Substitutions in a nanobody against a PadR family transcriptional regulator

The target is a PadR family transcriptional regulator from Brevundimonas sp.

Target sequence: MNPFPRKPSAQTCLVLEALAGAGADPLYGLEIAARTKLKSGTLYPILARLSDRGLVEGEWLQPERPGRPPRHAYRLSAAGRKAVEELRKRGERSINLELAGQMT

Starting nanobody, numbered sequentially along the chain: QVKLQESGGGLVQPGGSLRLSCASSVPISSIPWMGWYRQAPGKQRELVAGIWNNGSPNYADSVKGRFTISRDDAKNTVFLQMNSLTTEDTAVYYCNAILLVRPMEYDYWGQGTQVTVSS

Modelled complex:
């Protein structure tokens, strides 16, 4: 199932790329905001929609240090990682078609 | 701004009991995590006990069976009942709250209350 039948908004792509760029590590909301330059009022609806589609998960993290409280963070689900890879392939195919057209 | 006020500390003999209170300026029913932490001289701060907004508690191993964390939503207060105290429990005890205003989290601490266990 293609979770993005149309290309997502530029702001949604920024959020997906920030989460994908963290690899296996989840990101706190503040870190996502810093990486995307999105304000919380824009960022939360994007995260909520991605979560509703099963592409993003929120979780409470236990700190490694005993003196720190738990922190809330976000990461791509397995389906979310697959969806980002499919979006990247669609972008690569589009670029290749443009280059082929220029040569002809 | 959330304000947390600890009370109930003091001087107590070994084997004694104290009850700490942490009053919140906002409803604690909306606070996902509240916890008691302690810091003894020359040591790093450590978790003593915490409680999730669903009522689930979390205890440090060193206090299991002796300490009980509880919440009273009507009083906007979290309590720490401390029984069978030893000198190793001497520390400043701090109340903590983590608010989640999605996607952001906010971390609040009280000023601390001294607990001294001494003969």
């Amino acid at each position: 199932m293609n979770p993005f039948p149309r290309k997502p908004s530029a702001q949604t792509c920024l959020v997906l790329e920030a989460l994908a760029g963290a690899g296996a590590d989840p990101l706190y909301g503040l870190e996502i905001a810093a990486r995307t330059k999105l304000k919380s009022g824009t960022l939360y609806p994007i995260l909520a929609r991605l979560s509703d589609r099963g592409l993003v998960e929120g979780e409470w993290l236990q700190p490694e240090r005993p003196g720190r409280p738990p922190r809330h963070a976000y990461r791509l689900s397995a389906a979310g990682r697959k969806a980002v890879e499919e979006l990247r392939k669609r972008g690569e195919r589009s670029i290749n078609l443009e280059l082929a057209g220029q040569m002809t | 701004q959330v304000k947390l006020q600890e009370s109930g500390g003091g001087l107590v003999q070994p084997g004694g009991s104290l009850r700490l209170s942490c009053a919140s300026s906002v409803p604690i029913s909306s606070i996902p995590w509240m916890g008691w932490y302690r810091q003894a001289p020359g040591k790093q701060r450590e978790l003593v006990a915490g409680i999730w907004n669903n009522g689930s508690p979390n205890y440090a191993d060193s206090v299991k069976g002796r300490f009980t964390i509880s919440r009273d939503d009507a009083k906007n207060t979290v309590f720490l009942q401390m029984n069978s105290l030893t000198t190793e429990d001497t520390a400043v005890y701090y109340c903590n709250a983590i608010l989640l205003v999605r996607p952001m989290e906010y971390d609040y601490w009280g000023q601390g209350t001294q607990v001294t266990v001494s003969s």

Everything said here about structure and binding comes from computational prediction rather than measurement.

The first design, N58D+I98L, is predicted to bind far more weakly than the starting nanobody. Originally, Asn58 in CDR2 only grazes the target's Gln62, while Ile98 in CDR3 rests on the target's Trp60 and Pro69. The variant has no reliable binding pose, so the effects of the new charge and the reshaped side chain cannot be told apart. The starting nanobody remains the running best.

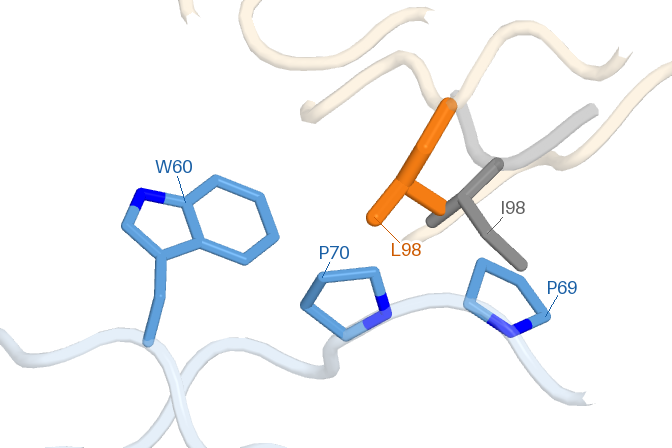
I98L beside target Trp60, Pro69 and Pro70, with the old side chain in gray, the new one in orange and the target's residues in blue. Throughout, dashed lines are the polar contacts of just the one model drawn; a bond that most other predictions lack is treated as absent in the text.

With N96L, predicted affinity is much lower. Asn96 in CDR3 lies against Pro69 in a target loop, and with leucine there the complex cannot be modelled with confidence. A hydrophobic residue might seem a natural partner for proline, but this spot may need the compact, polar amide of asparagine.

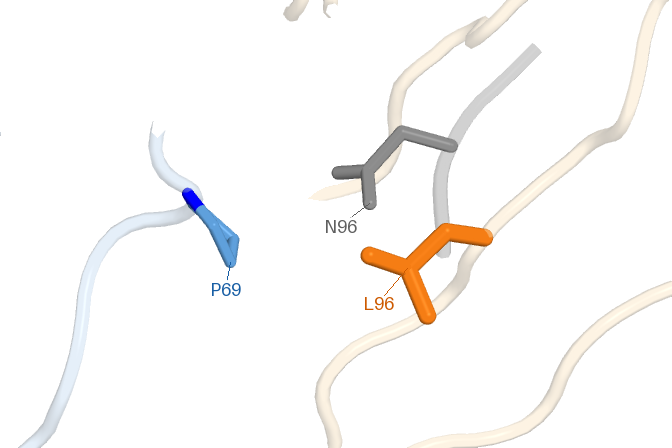
N96L with target Pro69.

W52M+L99G is predicted to impair binding severely. Trp52 in CDR2 sits against the target's Trp60 and Pro70, whereas Leu99 in CDR3 has no lasting contact. No dependable pose emerges for the variant. Trading a broad aromatic ring for a flexible methionine is a plausible cause, though this design does not test it alone.

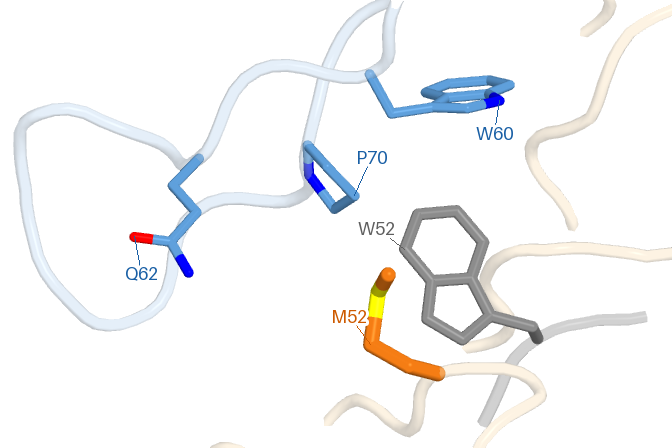
W52M with target Trp60, Gln62 and Pro70.

L99G+P103M, both in CDR3, is predicted to boost binding. Position 99 still has no lasting contact. Pro103 lay against the target's Ser40, Leu43, Tyr44 and Tyr74; Met103 keeps Tyr74, reaches Leu47, Ala48, Ser51 and His72, and hydrogen-bonds to Tyr74 through its backbone.

Its neighbors move too. The binder's Arg102 leaves the target's Tyr44 for Ala48 and a salt bridge with Asp52, and the binder's Met104 leaves the target's Gly29 and Leu30 and picks up Tyr44. Methionine offers a longer nonpolar side chain and the backbone NH that proline lacks, while glycine may let the loop rearrange, so the credit stays with the pair. This design becomes the running best.

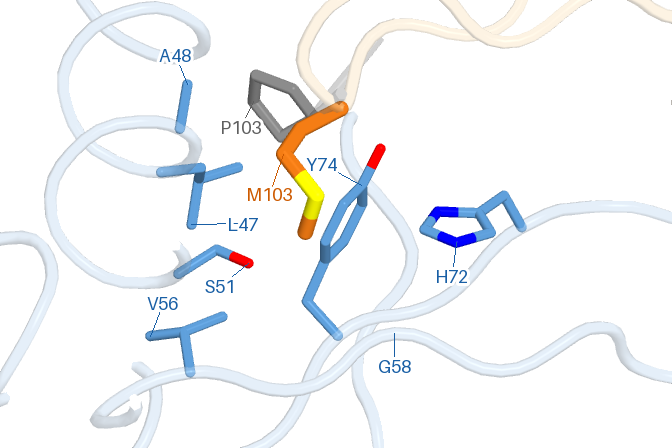
P103M, with the old binder laid onto the new pose, among target residues including Leu47, Ala48, Ser51, His72 and Tyr74.

The modelled interaction gets much weaker with L100R. Leu100 in CDR3 lies against Trp60 and His72 on the target's strands. Arginine keeps both contacts and even adds a hydrogen bond to His72. That bond probably cannot repay the cost of pulling a charged group out of water and onto these rings.

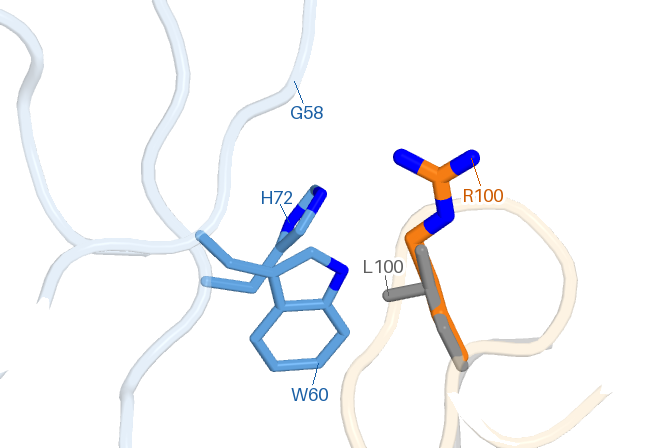
L100R with target Gly58, Trp60 and His72.

I98L, now made alone, is predicted to improve binding. Leucine retains isoleucine's contacts with the target's Trp60 and Pro69 and adds Pro70, while the binder's Glu105 gains a contact with Trp60. Leucine branches farther from the backbone, which may fit the space between these rings better. The earlier loss with N58D+I98L could therefore reflect Asp58 or the different CDR3 of that design. I98L joins L99G+P103M in the running best.

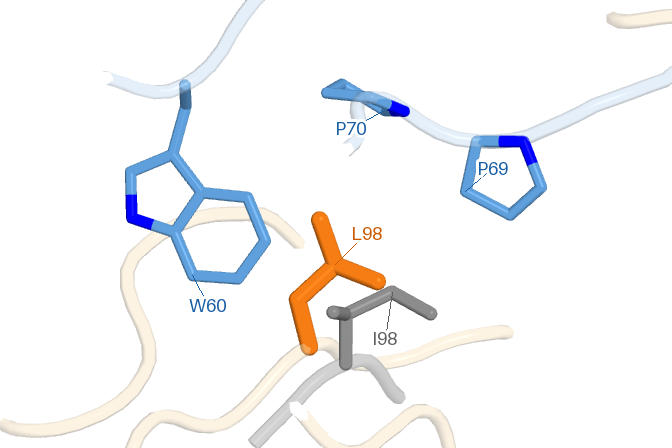
I98L with target Trp60, Pro69 and Pro70.

W33L is predicted to diminish binding sharply. Trp33 in CDR1 rests on the target's Pro70, and the leucine variant has no trustworthy pose. Proline rings often stack well on aromatic faces, and leucine, although hydrophobic, offers no such flat surface.

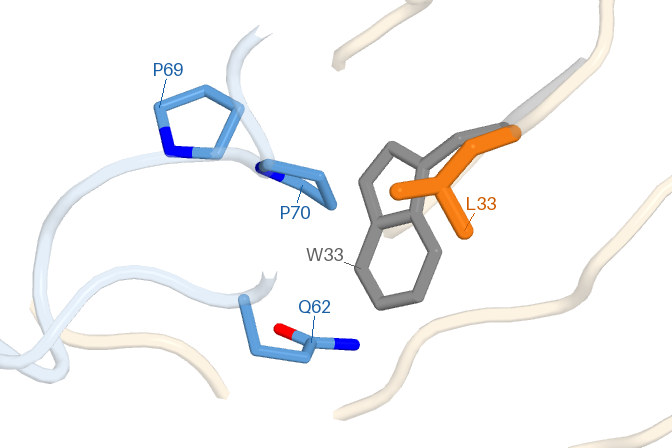
W33L, with the variant laid onto the earlier design's pose, near target Gln62, Pro69 and Pro70.

For E105N+D107A, both in CDR3, predicted affinity is far lower. Asn105 preserves what Glu105 does, touching the target's Trp60 and His72 and hydrogen-bonding to the His72 backbone. Neither Asp107 nor Ala107 holds a steady contact. Two negative charges disappear together, but the contacts themselves do not explain the loss.

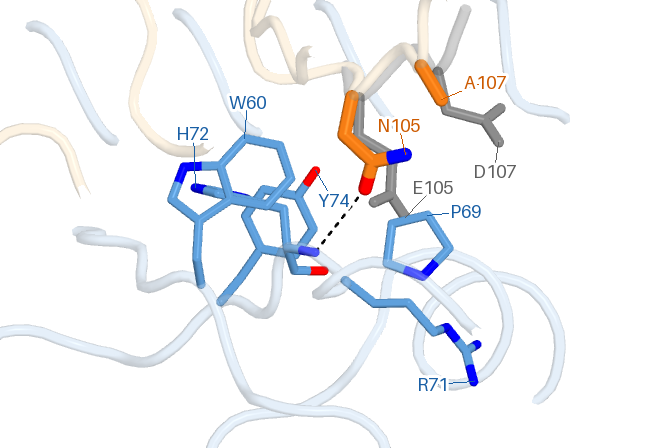
E105N+D107A near target Trp60, Pro69, Arg71, His72 and Tyr74.

L100I leaves predicted binding about the same. Isoleucine meets the target's Trp60 and His72 just as leucine does, which suggests that an aliphatic side chain of this size suffices, wherever it branches. The running best keeps Leu100.

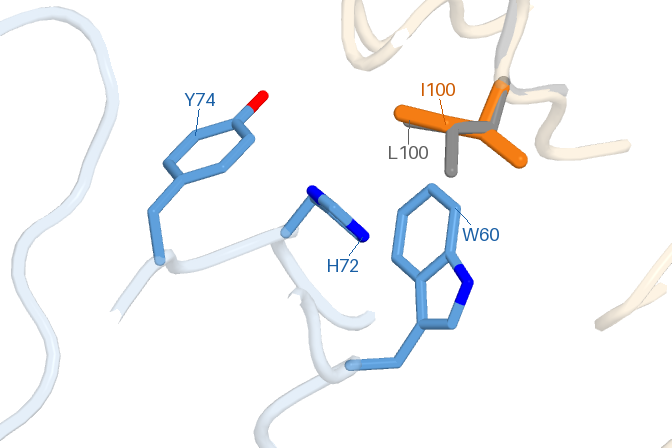
L100I with target Trp60, His72 and Tyr74.

The design E105Q+D107F is predicted to bind much more weakly. Gln105 keeps glutamate's contacts, adds the target's Arg71 and forms a further hydrogen bond to the backbone of the target's Pro70. Phe107 reaches the target's Pro69, which Asp107 did not. Meanwhile the binder's Asn96 and Trp109 lose Pro69, and its Tyr37 loses the target's Arg68. The phenyl ring may displace the target loop from its established partners, although neither substitution is isolated.

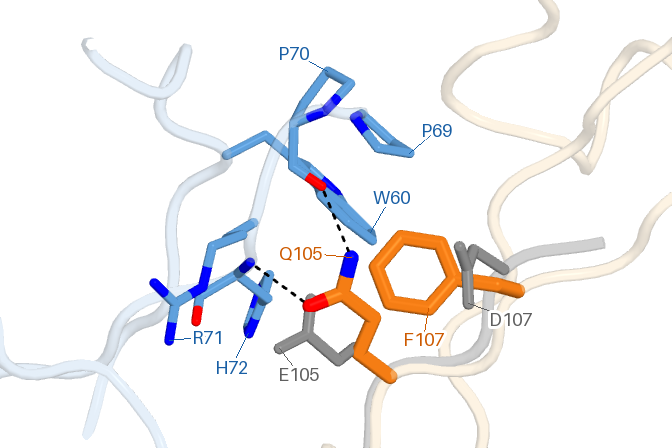
E105Q+D107F with target Trp60, Pro69, Pro70, Arg71 and His72.

L100H is predicted to impair binding greatly. Histidine keeps leucine's contact with the target's His72 but gives up Trp60. Farther away, the binder's Tyr37 loses the target's Gly67 and Arg68, and its Asn96 loses Pro69, while the binder's Leu47 gains a contact and a backbone hydrogen bond with Gly67. As with arginine, a polar group seems a poor replacement for leucine here.

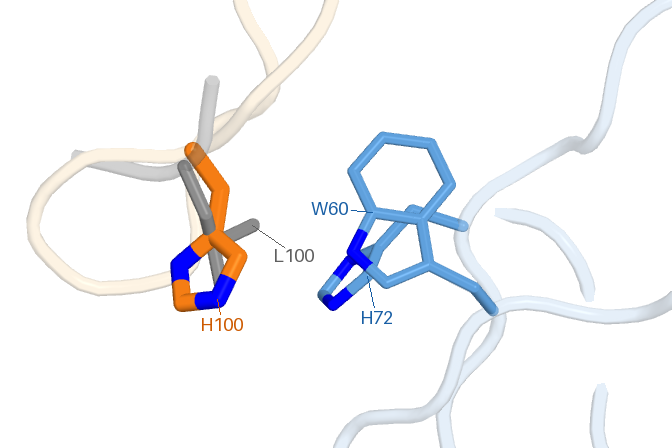
L100H with target Trp60 and His72.

Predicted affinity is much lower with L98D. The binder's Leu98 nestles among the target's Trp60, Pro69 and Pro70, and aspartate leaves no convincing pose. A short, charged side chain would cover less of these rings and would be costly to bury between them.

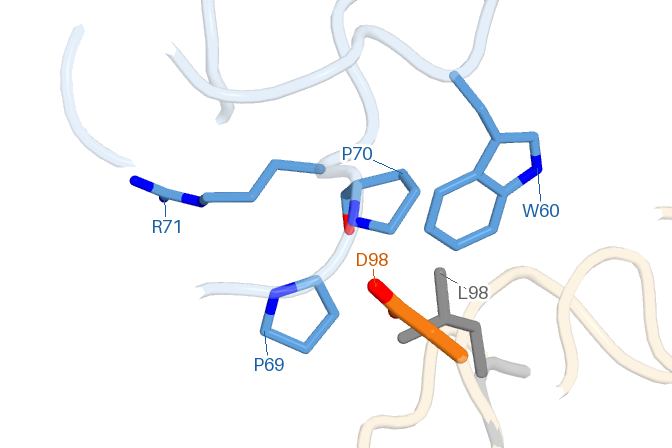
L98D, with the variant laid onto the earlier design's pose, near target Trp60, Pro69, Pro70 and Arg71.

With N96R+E105L, the modelled interaction gets far weaker. In the running best, Asn96 touches the target's Pro69, and Glu105 contacts the target's Trp60 and His72. The variant cannot be placed reliably. Since N96L alone also loses the pose, a bulky arginine at position 96 is a reasonable suspect, and little can be concluded about Leu105.

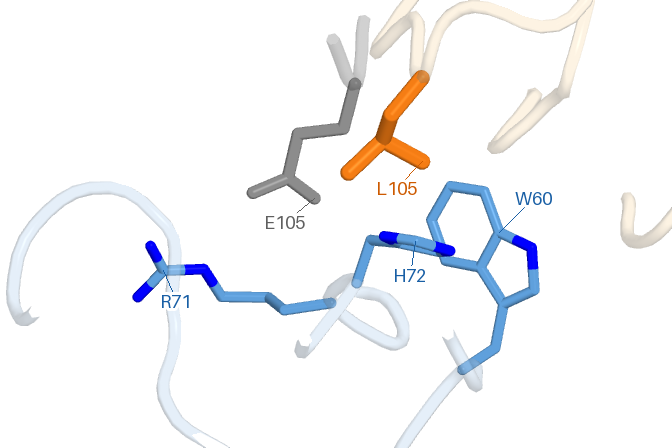
E105L, with the variant laid onto the earlier design's pose, near target Trp60, Arg71 and His72.

L100F is predicted to diminish binding, though less severely than arginine or histidine at this position. Phenylalanine touches the target's Trp60 and His72 as leucine does, so the contacts give no clear reason. Taken together, the variants suggest that this site prefers a nonpolar side chain of moderate size to a large, rigid ring.

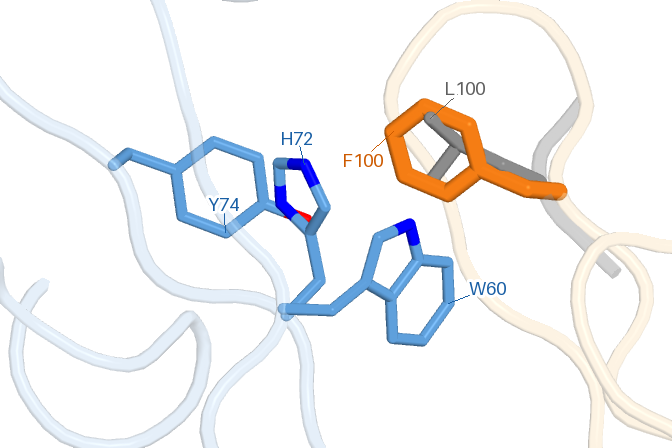
L100F with target Trp60, His72 and Tyr74.

R102W+M103I is predicted to bind far more weakly. Beforehand, Arg102 touches Ala48 and pairs with Asp52 on a target helix, while Met103 lies against the target's Leu47, Ala48, Ser51 and Tyr74. Afterward there is no credible pose. Tryptophan cannot form the salt bridge, and isoleucine is shorter and stiffer than methionine, so either or both may be responsible.

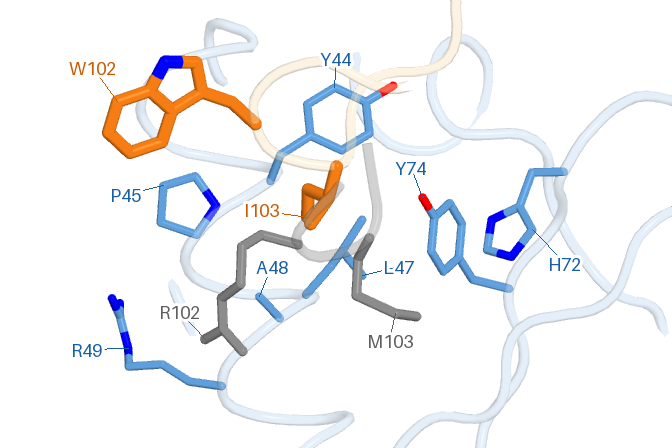
R102W+M103I near target residues including Tyr44, Leu47, Ala48, Arg49 and Tyr74.

Predicted affinity is essentially unchanged by M104L. Both methionine and leucine lean on the target's Tyr44, so this CDR3 position appears to accept either nonpolar shape. Met104 stays in the running best.

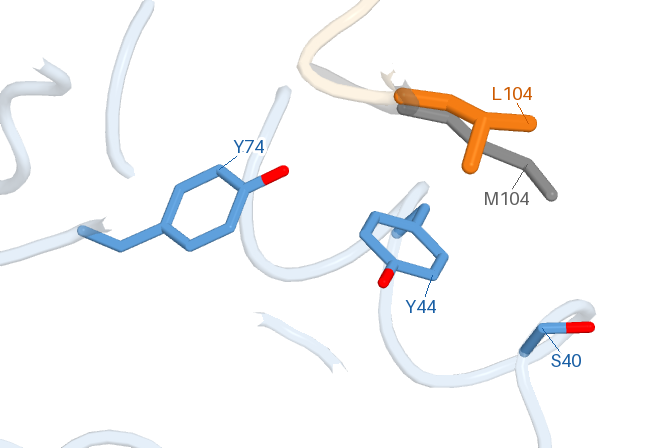
M104L with target Ser40, Tyr44 and Tyr74.

R102L is predicted to impair binding heavily. Arginine's contact with the target's Ala48 and its salt bridge to Asp52 give way to a leucine that merely brushes the target's Tyr44 and Ala48. This substitution isolates position 102, and it suggests that reach and positive charge matter here, two things both leucine and tryptophan fail to combine.

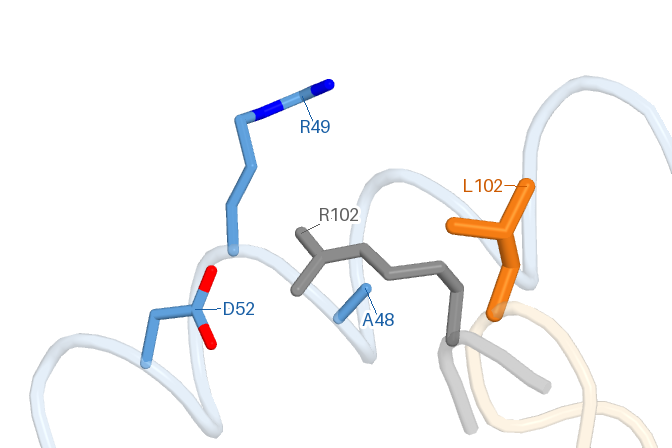
R102L with target Ala48, Arg49 and Asp52.

G99K makes little difference to predicted binding. Glycine and lysine each only skim the target's Trp60, so the added side chain probably points toward solvent. Glycine's flexibility thus seems dispensable in this background, though the running best retains Gly99.

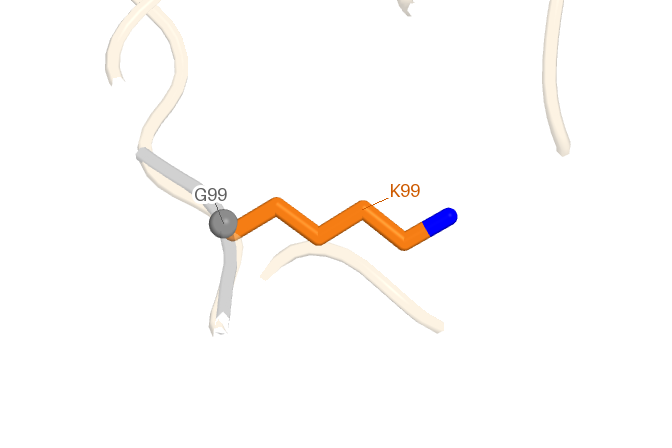
G99K, with no target residue close enough to be drawn.

With E105P, the nanobody is predicted to bind more tightly. Proline gives up glutamate's hydrogen bond to the backbone of the target's His72, but it keeps the contacts with Trp60 and His72 and adds the target's Tyr44. Its compact ring may suit these aromatic neighbors, and its restricted backbone may help hold CDR3 in the bound shape. The earlier substitutions at this position all came paired with another change, so they do not show that glutamate is needed. E105P is carried into the running best.

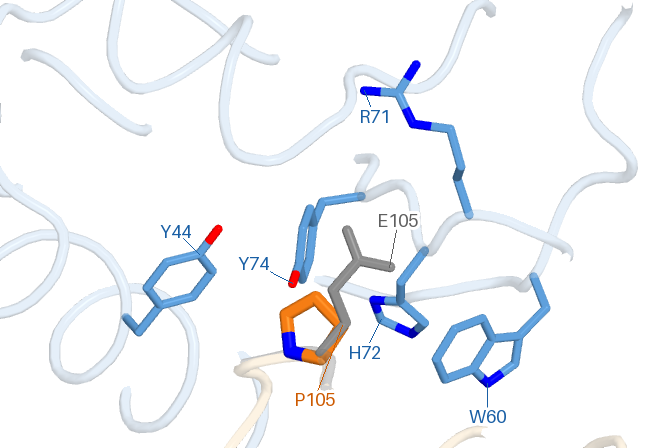
E105P with target Tyr44, Trp60, Arg71, His72 and Tyr74.

The best design overall is I98L+L99G+P103M+E105P. It is predicted to bind far more tightly than the starting nanobody, and its interface is modelled with confidence.

Final sequence: QVKLQESGGGLVQPGGSLRLSCASSVPISSIPWMGWYRQAPGKQRELVAGIWNNGSPNYADSVKGRFTISRDDAKNTVFLQMNSLTTEDTAVYYCNALGLVRMMPYDYWGQGTQVTVSS

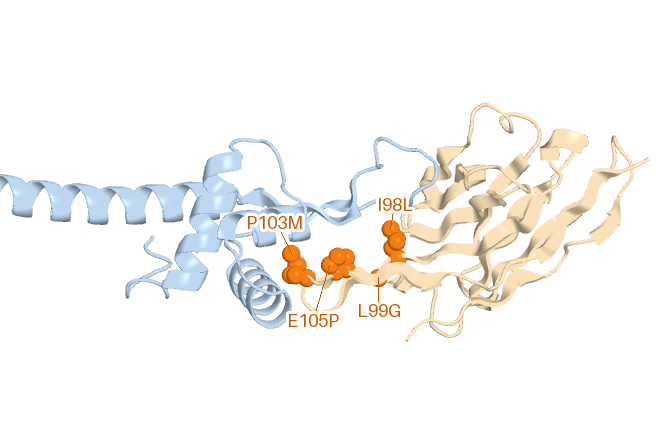
The whole final complex, with the target in pale blue, the binder in pale orange and the side chains that differ from the start as orange spheres.

The predictions favor a binder that covers the target's Trp60, His72, Pro69 and Pro70 with well-fitted, largely nonpolar side chains. That means leucine at binder position 98, leucine or isoleucine at 100 and proline at 105. The binder's Trp33 is worth keeping against Pro70, as probably is Trp52, though it was never changed alone. Along the target's proline-rich loop, the favored design keeps Asn96, together with the framework contacts of Tyr37, Leu47 and Trp109.

On the target's helix, the predictions favor arginine at binder position 102 to pair with Asp52. The best design places Met103 between that helix and the target's Tyr74, and either methionine or leucine at 104 serves against Tyr44. Position 99 accepts glycine or lysine.

The changes to avoid, according to the predictions, are a charge at 98, a charged, polar or aromatic side chain at 100, a larger residue at 96, and the loss of the ring at 33 or the salt bridge at 102. An extra hydrogen bond is no guarantee of higher predicted affinity, and around the target's aromatic rings, nonpolar fit appears to count for more.